# Nanobody design against phosphinothricin N-acetyltransferase

The binder covered an exposed strand edge and the neighbouring helix of phosphinothricin N-acetyltransferase from the Terrabacteria group. Its CDR3 lay along the strand, while CDR1 and CDR2 faced the helix. All structures and binding outcomes here were computed rather than measured.

Target sequence, possibly a single domain: MLGYVHAEVYESLYSKAGFNILALAVLPQAQGQGIGKCLLQGLEDEAKRRGYKFIRLNSADHRLGAHAFYEKVGYTCDKVQKRFIRIF

Starting nanobody: EVQLVESGGGLVQPGGSLRLSCAASGVDLDSYIAGWFRQAPGKGREFVATHRSDGGGDRTNYADSVKGRFTISRDNAGNSVYLQMNSLRAEDTAVYYCLFLNTYPGKLIIILAYWGQGTQVTVSS

In silico complex, binder last:
Amino acid sequence: MLGYVHAEVYESLYSKAGFNILALAVLPQAQGQGIGKCLLQGLEDEAKRRGYKFIRLNSADHRLGAHAFYEKVGYTCDKVQKRFIRIF
Amino acid sequence: EVQLVESGGGLVQPGGSLRLSCAASGVDLDSYIAGWFRQAPGKGREFVATHRSDGGGDRTNYADSVKGRFTISRDNAGNSVYLQMNSLRAEDTAVYYCLFLNTYPGKLIIILAYWGQGTQVTVSS
Repeated sequence: MLGYVHAEVYESLYSKAGFNILALAVLPQAQGQGIGKCLLQGLEDEAKRRGYKFIRLNSADHRLGAHAFYEKVGYTCDKVQKRFIRIF
Repeated sequence: EVQLVESGGGLVQPGGSLRLSCAASGVDLDSYIAGWFRQAPGKGREFVATHRSDGGGDRTNYADSVKGRFTISRDNAGNSVYLQMNSLRAEDTAVYYCLFLNTYPGKLIIILAYWGQGTQVTVSS
């Protein structure tokens, strides 16, 4: 295994279904060789098979390498959001 | 368990042809992307070609250095991918690796990337 993408179905009352990427990882020795792009293309093809129209994700604000990667492969950073959590 | 076996490499003169095969086992027949990468001596692996099938049709992409000379194809049964290499040049000398994505569908989607051990192509007069 060289890498993986892990996603979930993303549904809301306000939009059609799409994917939310939970993780995208490539082994260090396989990085910089286009594996991440191939994984995202695979997820896009599954989205198309399901009739989904979008893929979205969050990336931590300090992960500049990841931001550059997503922009290079055609993603747009359209929002900055605060994360709120409550633990019980 | 996913296993990929590349074959069809060998020694060929410049201008010659080879056909590479990649047999995959343990992959879902619905895998959407197969491809070929190569690694020349002393260099990193580089992209060669991909074949994508997304329910709307098949798409192929090629590195600029191989366009018009190499053709990727995939059998209808789904588990084999081929690379027809024509008009071979010395700079095509490399170990060739096939890539398969294995998709585990459901509400949670996991796509894993694999490549095999490679097949040596040597272009030399």

Numbering is sequential along each chain and follows no antibody scheme. Substitutions were all in the binder, and each mutant was compared with the parent, the best design up to that point.

## 1. L99S, G106L and L112W

In CDR3, L99 rested against target C38, G106 made a backbone hydrogen bond to target R50, and L112 touched target M1 and Y4. Once these substitutions were introduced, the binder was predicted to become weaker. No reliable pose emerged, and no single substitution could be blamed.

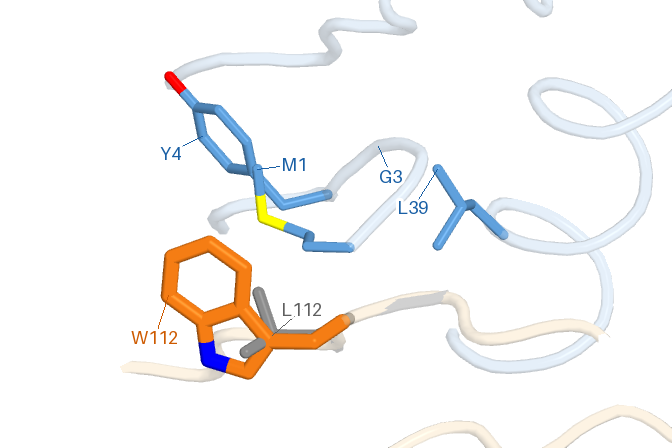
L112W near target M1, G3, Y4 and L39, with the old side chain gray, the new one orange and target residues blue. These views use one predicted model apiece and draw its polar contacts as dashes; the text counts only contacts that most of the models share.

## 2. L99W and L101Q

The two CDR3 leucines lay against C38 and L39 of the target helix, respectively. There was reason to expect that this pair made binding weaker. The mutant could not be placed with confidence. A bulky ring and a polar amide may both have been poor replacements on this nonpolar patch.

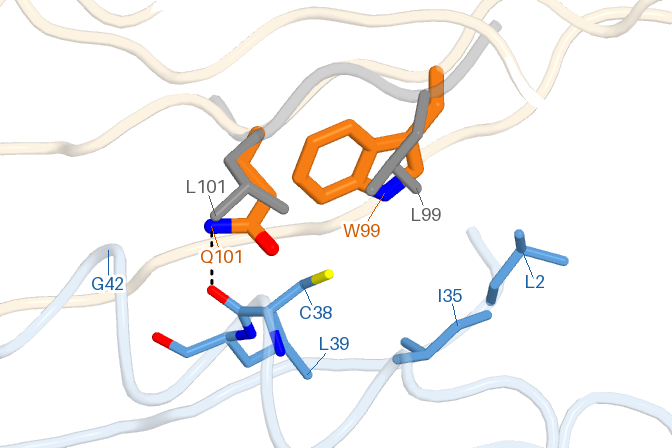
L99W and L101Q beside target I35, C38 and L39.

## 3. L108I and I111Y

Binder L108 touched target E8. Binder I111 paired its backbone with target V5 and nestled among V5, L39, G42 and L43. Were the binder to take on both substitutions, the predicted result would be a loss of binding. The pose became uncertain, perhaps because tyrosine was too large for the space between strand and helix.

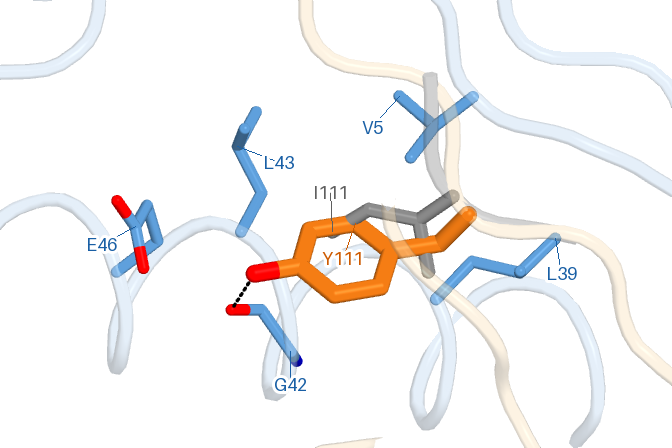
I111Y among target V5, L39, G42 and L43.

## 4. K107M and I109D

Binder K107 and I109 paired their backbones with target V9 and A7, and I109 also contacted target F19, L43 and R50. With both replaced, the modelled binder became weaker. It had no dependable pose. Aspartate would be costly to bury in largely nonpolar surroundings, though K107M may have contributed.

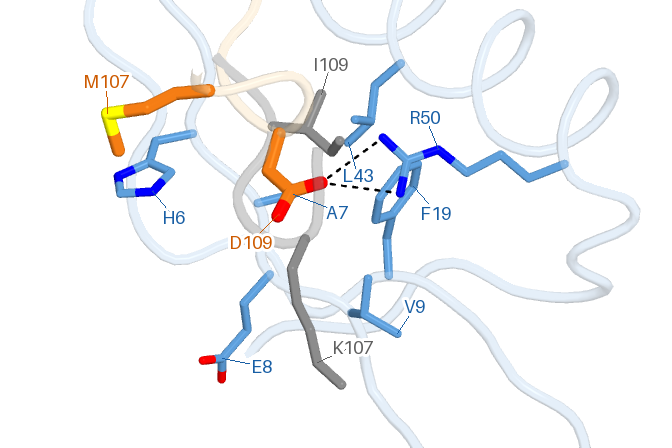
I109D and K107M near target A7, V9, F19 and L43.

## 5. K107R and I109V

These substitutions replaced the same strand-pairing residues, opposite target V9 and A7. There was reason to expect stronger binding, and the mutant became the parent. Both backbone pairings survived, R107 formed a salt bridge with target E11, and V109 still touched target F19. The new charge pair may have helped, while β-branched valine suited a strand.

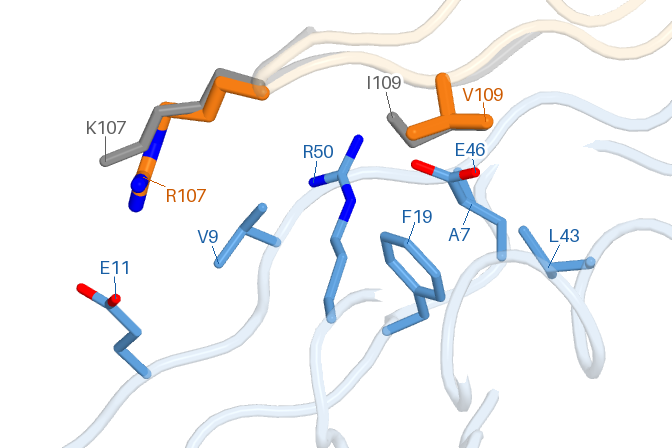
I109V and K107R near target A7, V9, E11 and F19.

## 6. D54V and I111P

D54 in CDR2 lay against the like-charged target D45, while binder I111 hydrogen-bonded to the backbone of target V5. Were the binder to adopt this pair, the predicted result would be a severe loss of binding. No credible pose was found. Proline lacks a backbone NH and probably disrupted the strand pairing.

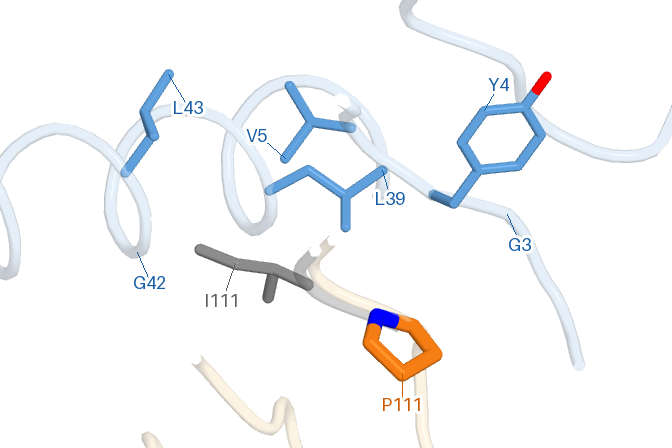
I111P beside target Y4, V5, L39 and L43.

## 7. Y32G and L108S

Y32 in CDR1 leaned on target R49, and L108 in CDR3 on target E8. Once both were substituted, the binder was predicted to become tighter, and they were kept. G32 had no consistent contact, and S108 only grazed target H6, A7 and E8. Framework R45 gained a hydrogen bond to target Q33, and binder D54 no longer sat close to target D45. Easing that repulsion may have outweighed lost packing, including against target Q41.

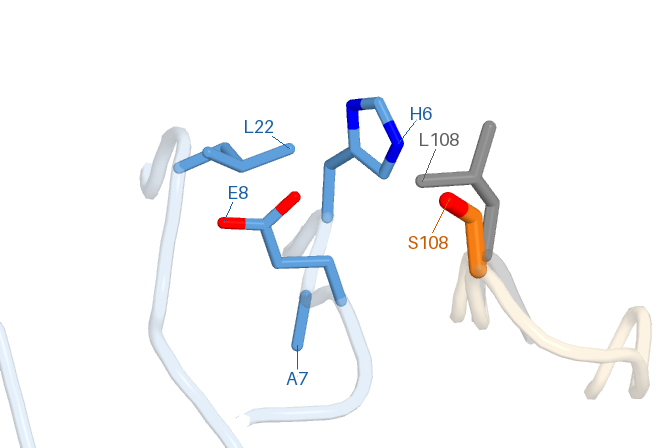
L108S beside target H6, A7 and E8.

## 8. G106E and I111F

Binder G106 bonded through its backbone to target R50, and I111 sat between the target's strand and helix. There was reason to expect that these substitutions made binding much weaker. The complex could not be modelled confidently. The ring may have crowded the site at 111, or the loop may have needed glycine's flexibility.

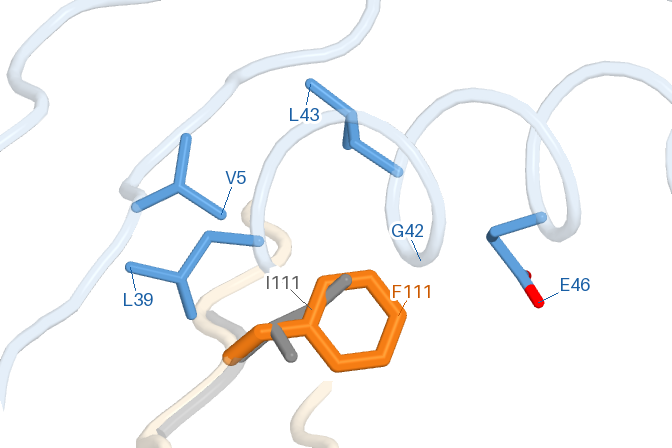
I111F among target V5, L39, G42 and L43.

## 9. R52P, G106F, S108K and L112V

R52 in CDR2 formed salt bridges with target D45 and E46. In CDR3, G106 bonded to target R50, S108 skimmed the strand, and L112 touched target M1 and Y4. Were the binder to take on all four, predicted binding would fall. F106 kept the backbone bond and K108 reached target E8, but P52 made no lasting contact and V112 lost target Y4. Those losses plausibly outweighed the gain.

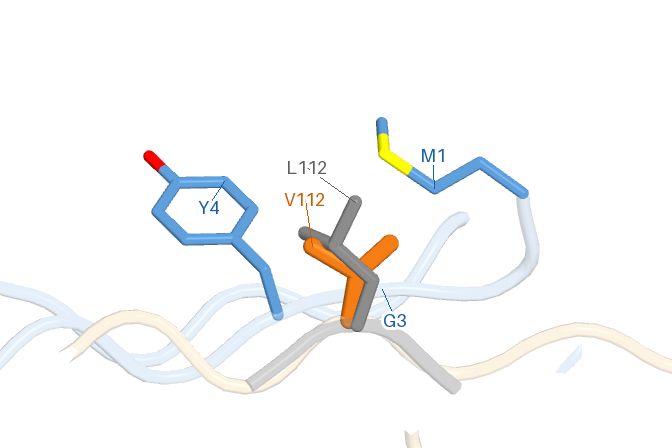
L112V near target M1, G3 and Y4.

## 10. I33L, D54V, G57E and P105A

I33 in CDR1 touched target D45, D54 and G57 in CDR2 had no stable contact, and P105 in CDR3 brushed target E46 and R50. Once these were introduced, the modelled binder became tighter and replaced the parent. L33 settled against target C38 and Q41, and V54 against target K48, while E57 and A105 added no contacts. Better helix packing was a likely cause. The presence of D54V here also pointed to I111P as the problem in mutant 6.

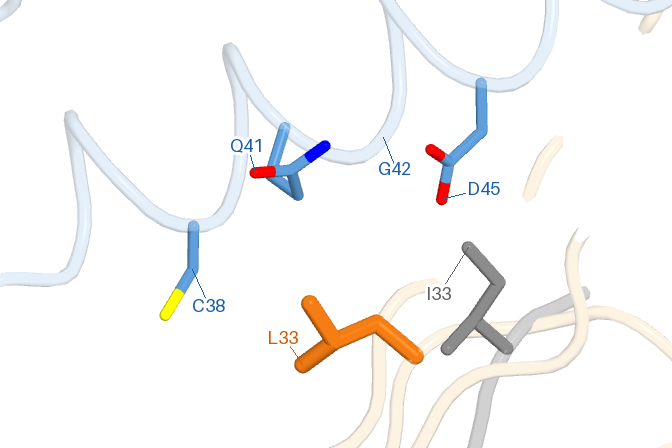
I33L beside target C38, Q41 and D45.

## 11. L99E and R107L

Binder L99 lay against target C38, while R107 by now only brushed target V9 and R50. There was reason to expect weaker binding from this pair. L107 remained equally peripheral, E99 scarcely reached C38, and binder L33 lost target Q41. A carboxylate probably suited the nonpolar patch poorly.

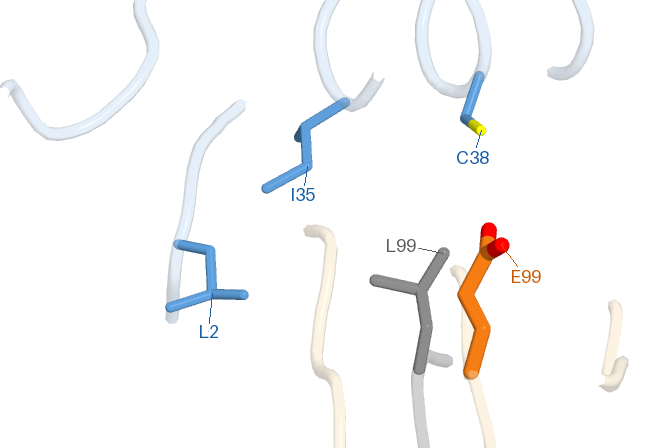
L99E near target L2, I35 and C38.

## 12. L33V and G106L

Binder L33 contacted target C38 and Q41, and G106 made its backbone bond to target R50. Were the binder to carry both substitutions, the computed result would be a large loss of binding. L106 kept that bond, but V33 merely grazed target D45. Valine seemed too short to cover the helix, though losing glycine may also have mattered.

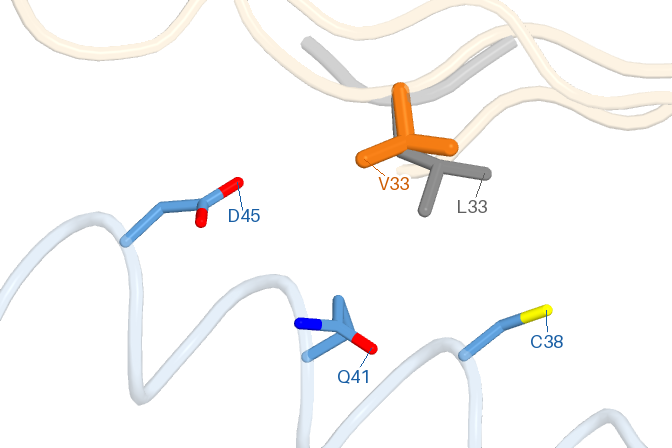
L33V near target C38, Q41 and D45.

## 13. L101Q and Y114W

In CDR3, L101 touched target L39 and Y114 touched target M1. With these substitutions in place, the binder was predicted to become weaker. W114 stayed on M1, and Q101 hydrogen-bonded to the backbone of target C38 and L39, but binder L33 and R52 both lost target Q41. The new bonds may not have repaid the cost of burying an amide.

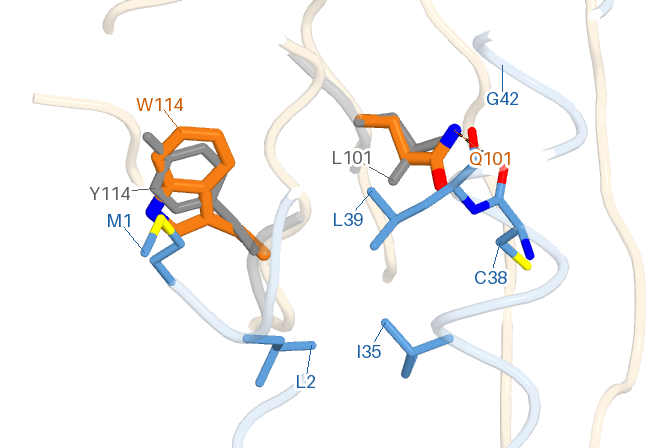
L101Q and Y114W near target M1, C38 and L39.

## 14. D28T and G55N

Neither D28 in CDR1 nor G55 in CDR2 touched the target consistently. There was reason to expect that the pair made binding stronger, and both were carried forward. T28 still made no regular contact, and N55 only brushed target K48 and R49. The contacts did not explain the gain.

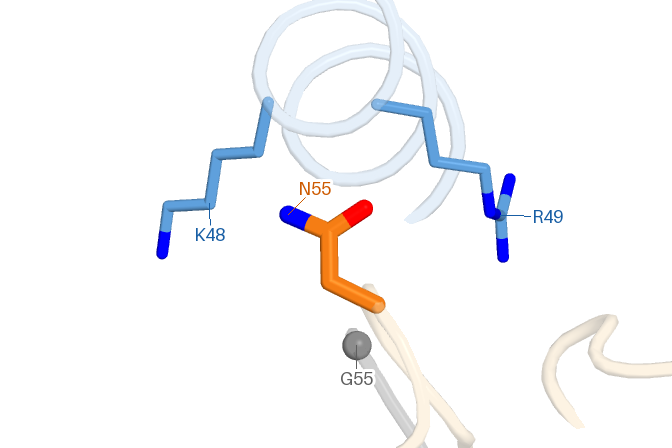
G55N near target K48 and R49.

## 15. R107V, L112N and A113I

Binder R107 grazed target V9 and R50, and L112 touched target M1 and Y4. Binder A113 paired with the backbone of target L2 and G3 and contacted L39. Were the binder to take on all three, predicted binding would drop sharply. V107 stayed peripheral and N112 lost Y4. I113 kept the pairing and reached target I35, but binder L99 lost target C38, and L101 and I111 lost L39. The larger side chain may have wedged its neighbours off the helix.

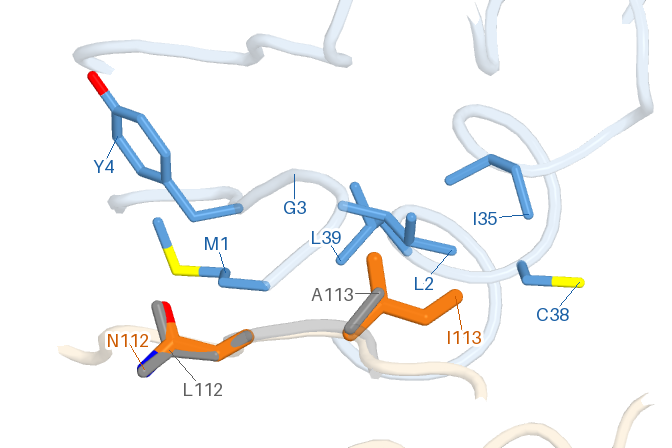
A113I and L112N near target L2, Y4, I35 and L39.

## 16. V109W and I110M

Binder V109 paired with target A7 and touched F19, L43 and E46, while I110 rested on target H6. Once both were replaced, the modelled binder became far weaker. M110 added target Y4, but W109 lost L43. Binder S53, V54 and G106 also lost their contacts with target R49, K48 and R50, respectively, suggesting that tryptophan pushed the binder away from the helix's end.

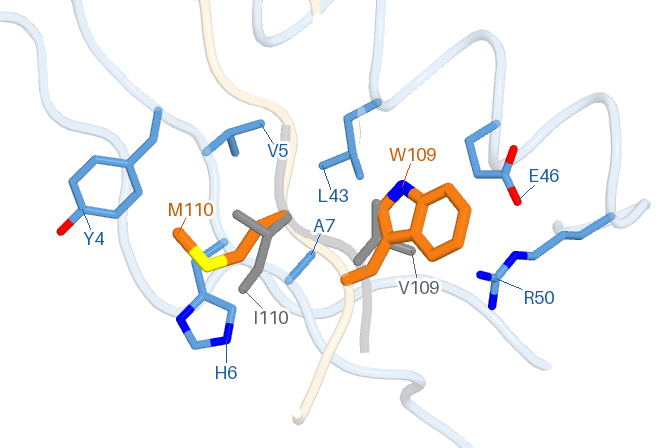
V109W and I110M near target Y4, H6, L43 and R50.

## 17. G32N, R52S and I110L

Binder G32 skimmed target R49, R52 formed a salt bridge with target D45, and I110 touched target H6. There was reason to expect stronger binding, and this mutant became the parent. N32 remained marginal, S52 hydrogen-bonded to D45, and L110 covered both target Y4 and H6. Binder F37 gained target G34 and I35, and binder R59 formed a salt bridge with target E44. The shorter residue at 52 may have let the binder settle closer.

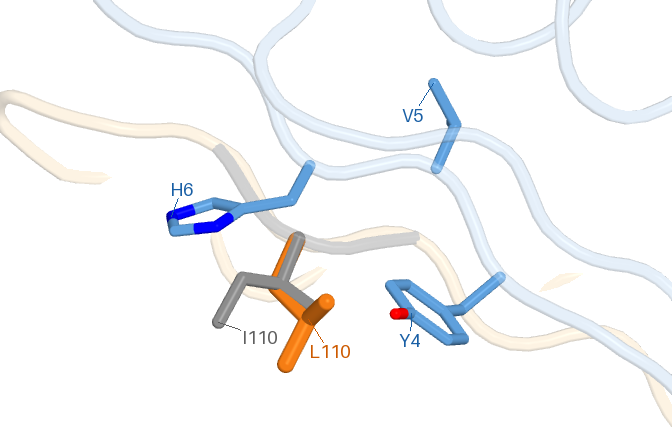
I110L beside target Y4, V5 and H6.

## 18. S108T and I111W

Binder S108 lightly touched the target strand and R50, while I111 sat among target V5, L39, G42 and L43. Were the binder to adopt these substitutions, the predicted result would be a major loss of binding. T108 contacted target H6, and W111 kept its backbone pairing but exchanged L39 for target E46. Binder L99 lost target C38, and V109 lost L43 and E46, suggesting that the ring displaced nearby packing.

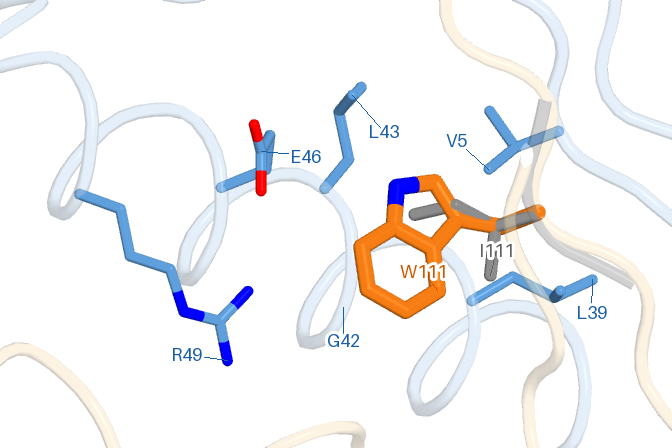
I111W among target V5, L39, L43 and E46.

## The final design and what the target favored

Mutant 17 was the best overall, with a confidently modelled interface and much stronger predicted binding than the start. It combined the substitutions of mutants 5, 7, 10, 14 and 17.

Final sequence: EVQLVESGGGLVQPGGSLRLSCAASGVTLDSNLAGWFRQAPGKGREFVATHSSVNGEDRTNYADSVKGRFTISRDNAGNSVYLQMNSLRAEDTAVYYCLFLNTYAGRSVLILAYWGQGTQVTVSS

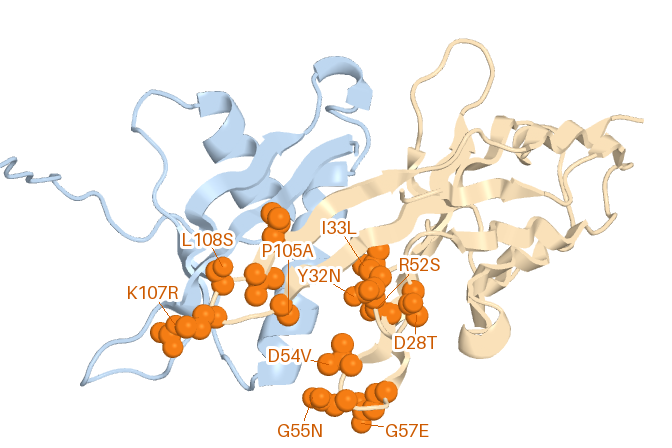
The final complex, with the target pale blue, the binder pale orange and side chains that differ from the start as orange spheres.

The predictions favored a CDR3 strand paired with the target's edge, through binder V109 to target A7, I111 to V5, and A113 to L2 and G3. Side chains facing the helix did best when compact and aliphatic: valine at 109, isoleucine at 111 and alanine at 113. On the strand's other face, binder L110 covered target Y4 and H6, while L112 and Y114 covered target M1.

Along the helix, the favored design placed leucines at binder positions 33, 99 and 101 against target Q41, C38 and L39, with framework F37 and W115 on target I35. Polar partners suited the helix's charged end: binder S52 for target D45, R59 for E44 and D45, and S31 and S53 for R49.

The predictions argued against aromatics or proline at 111, charge or bulk at 109, a larger residue at 113, and replacing L99, L101, L112 or G106. Every mutant carried several substitutions, so these preferences remained inferences from combinations.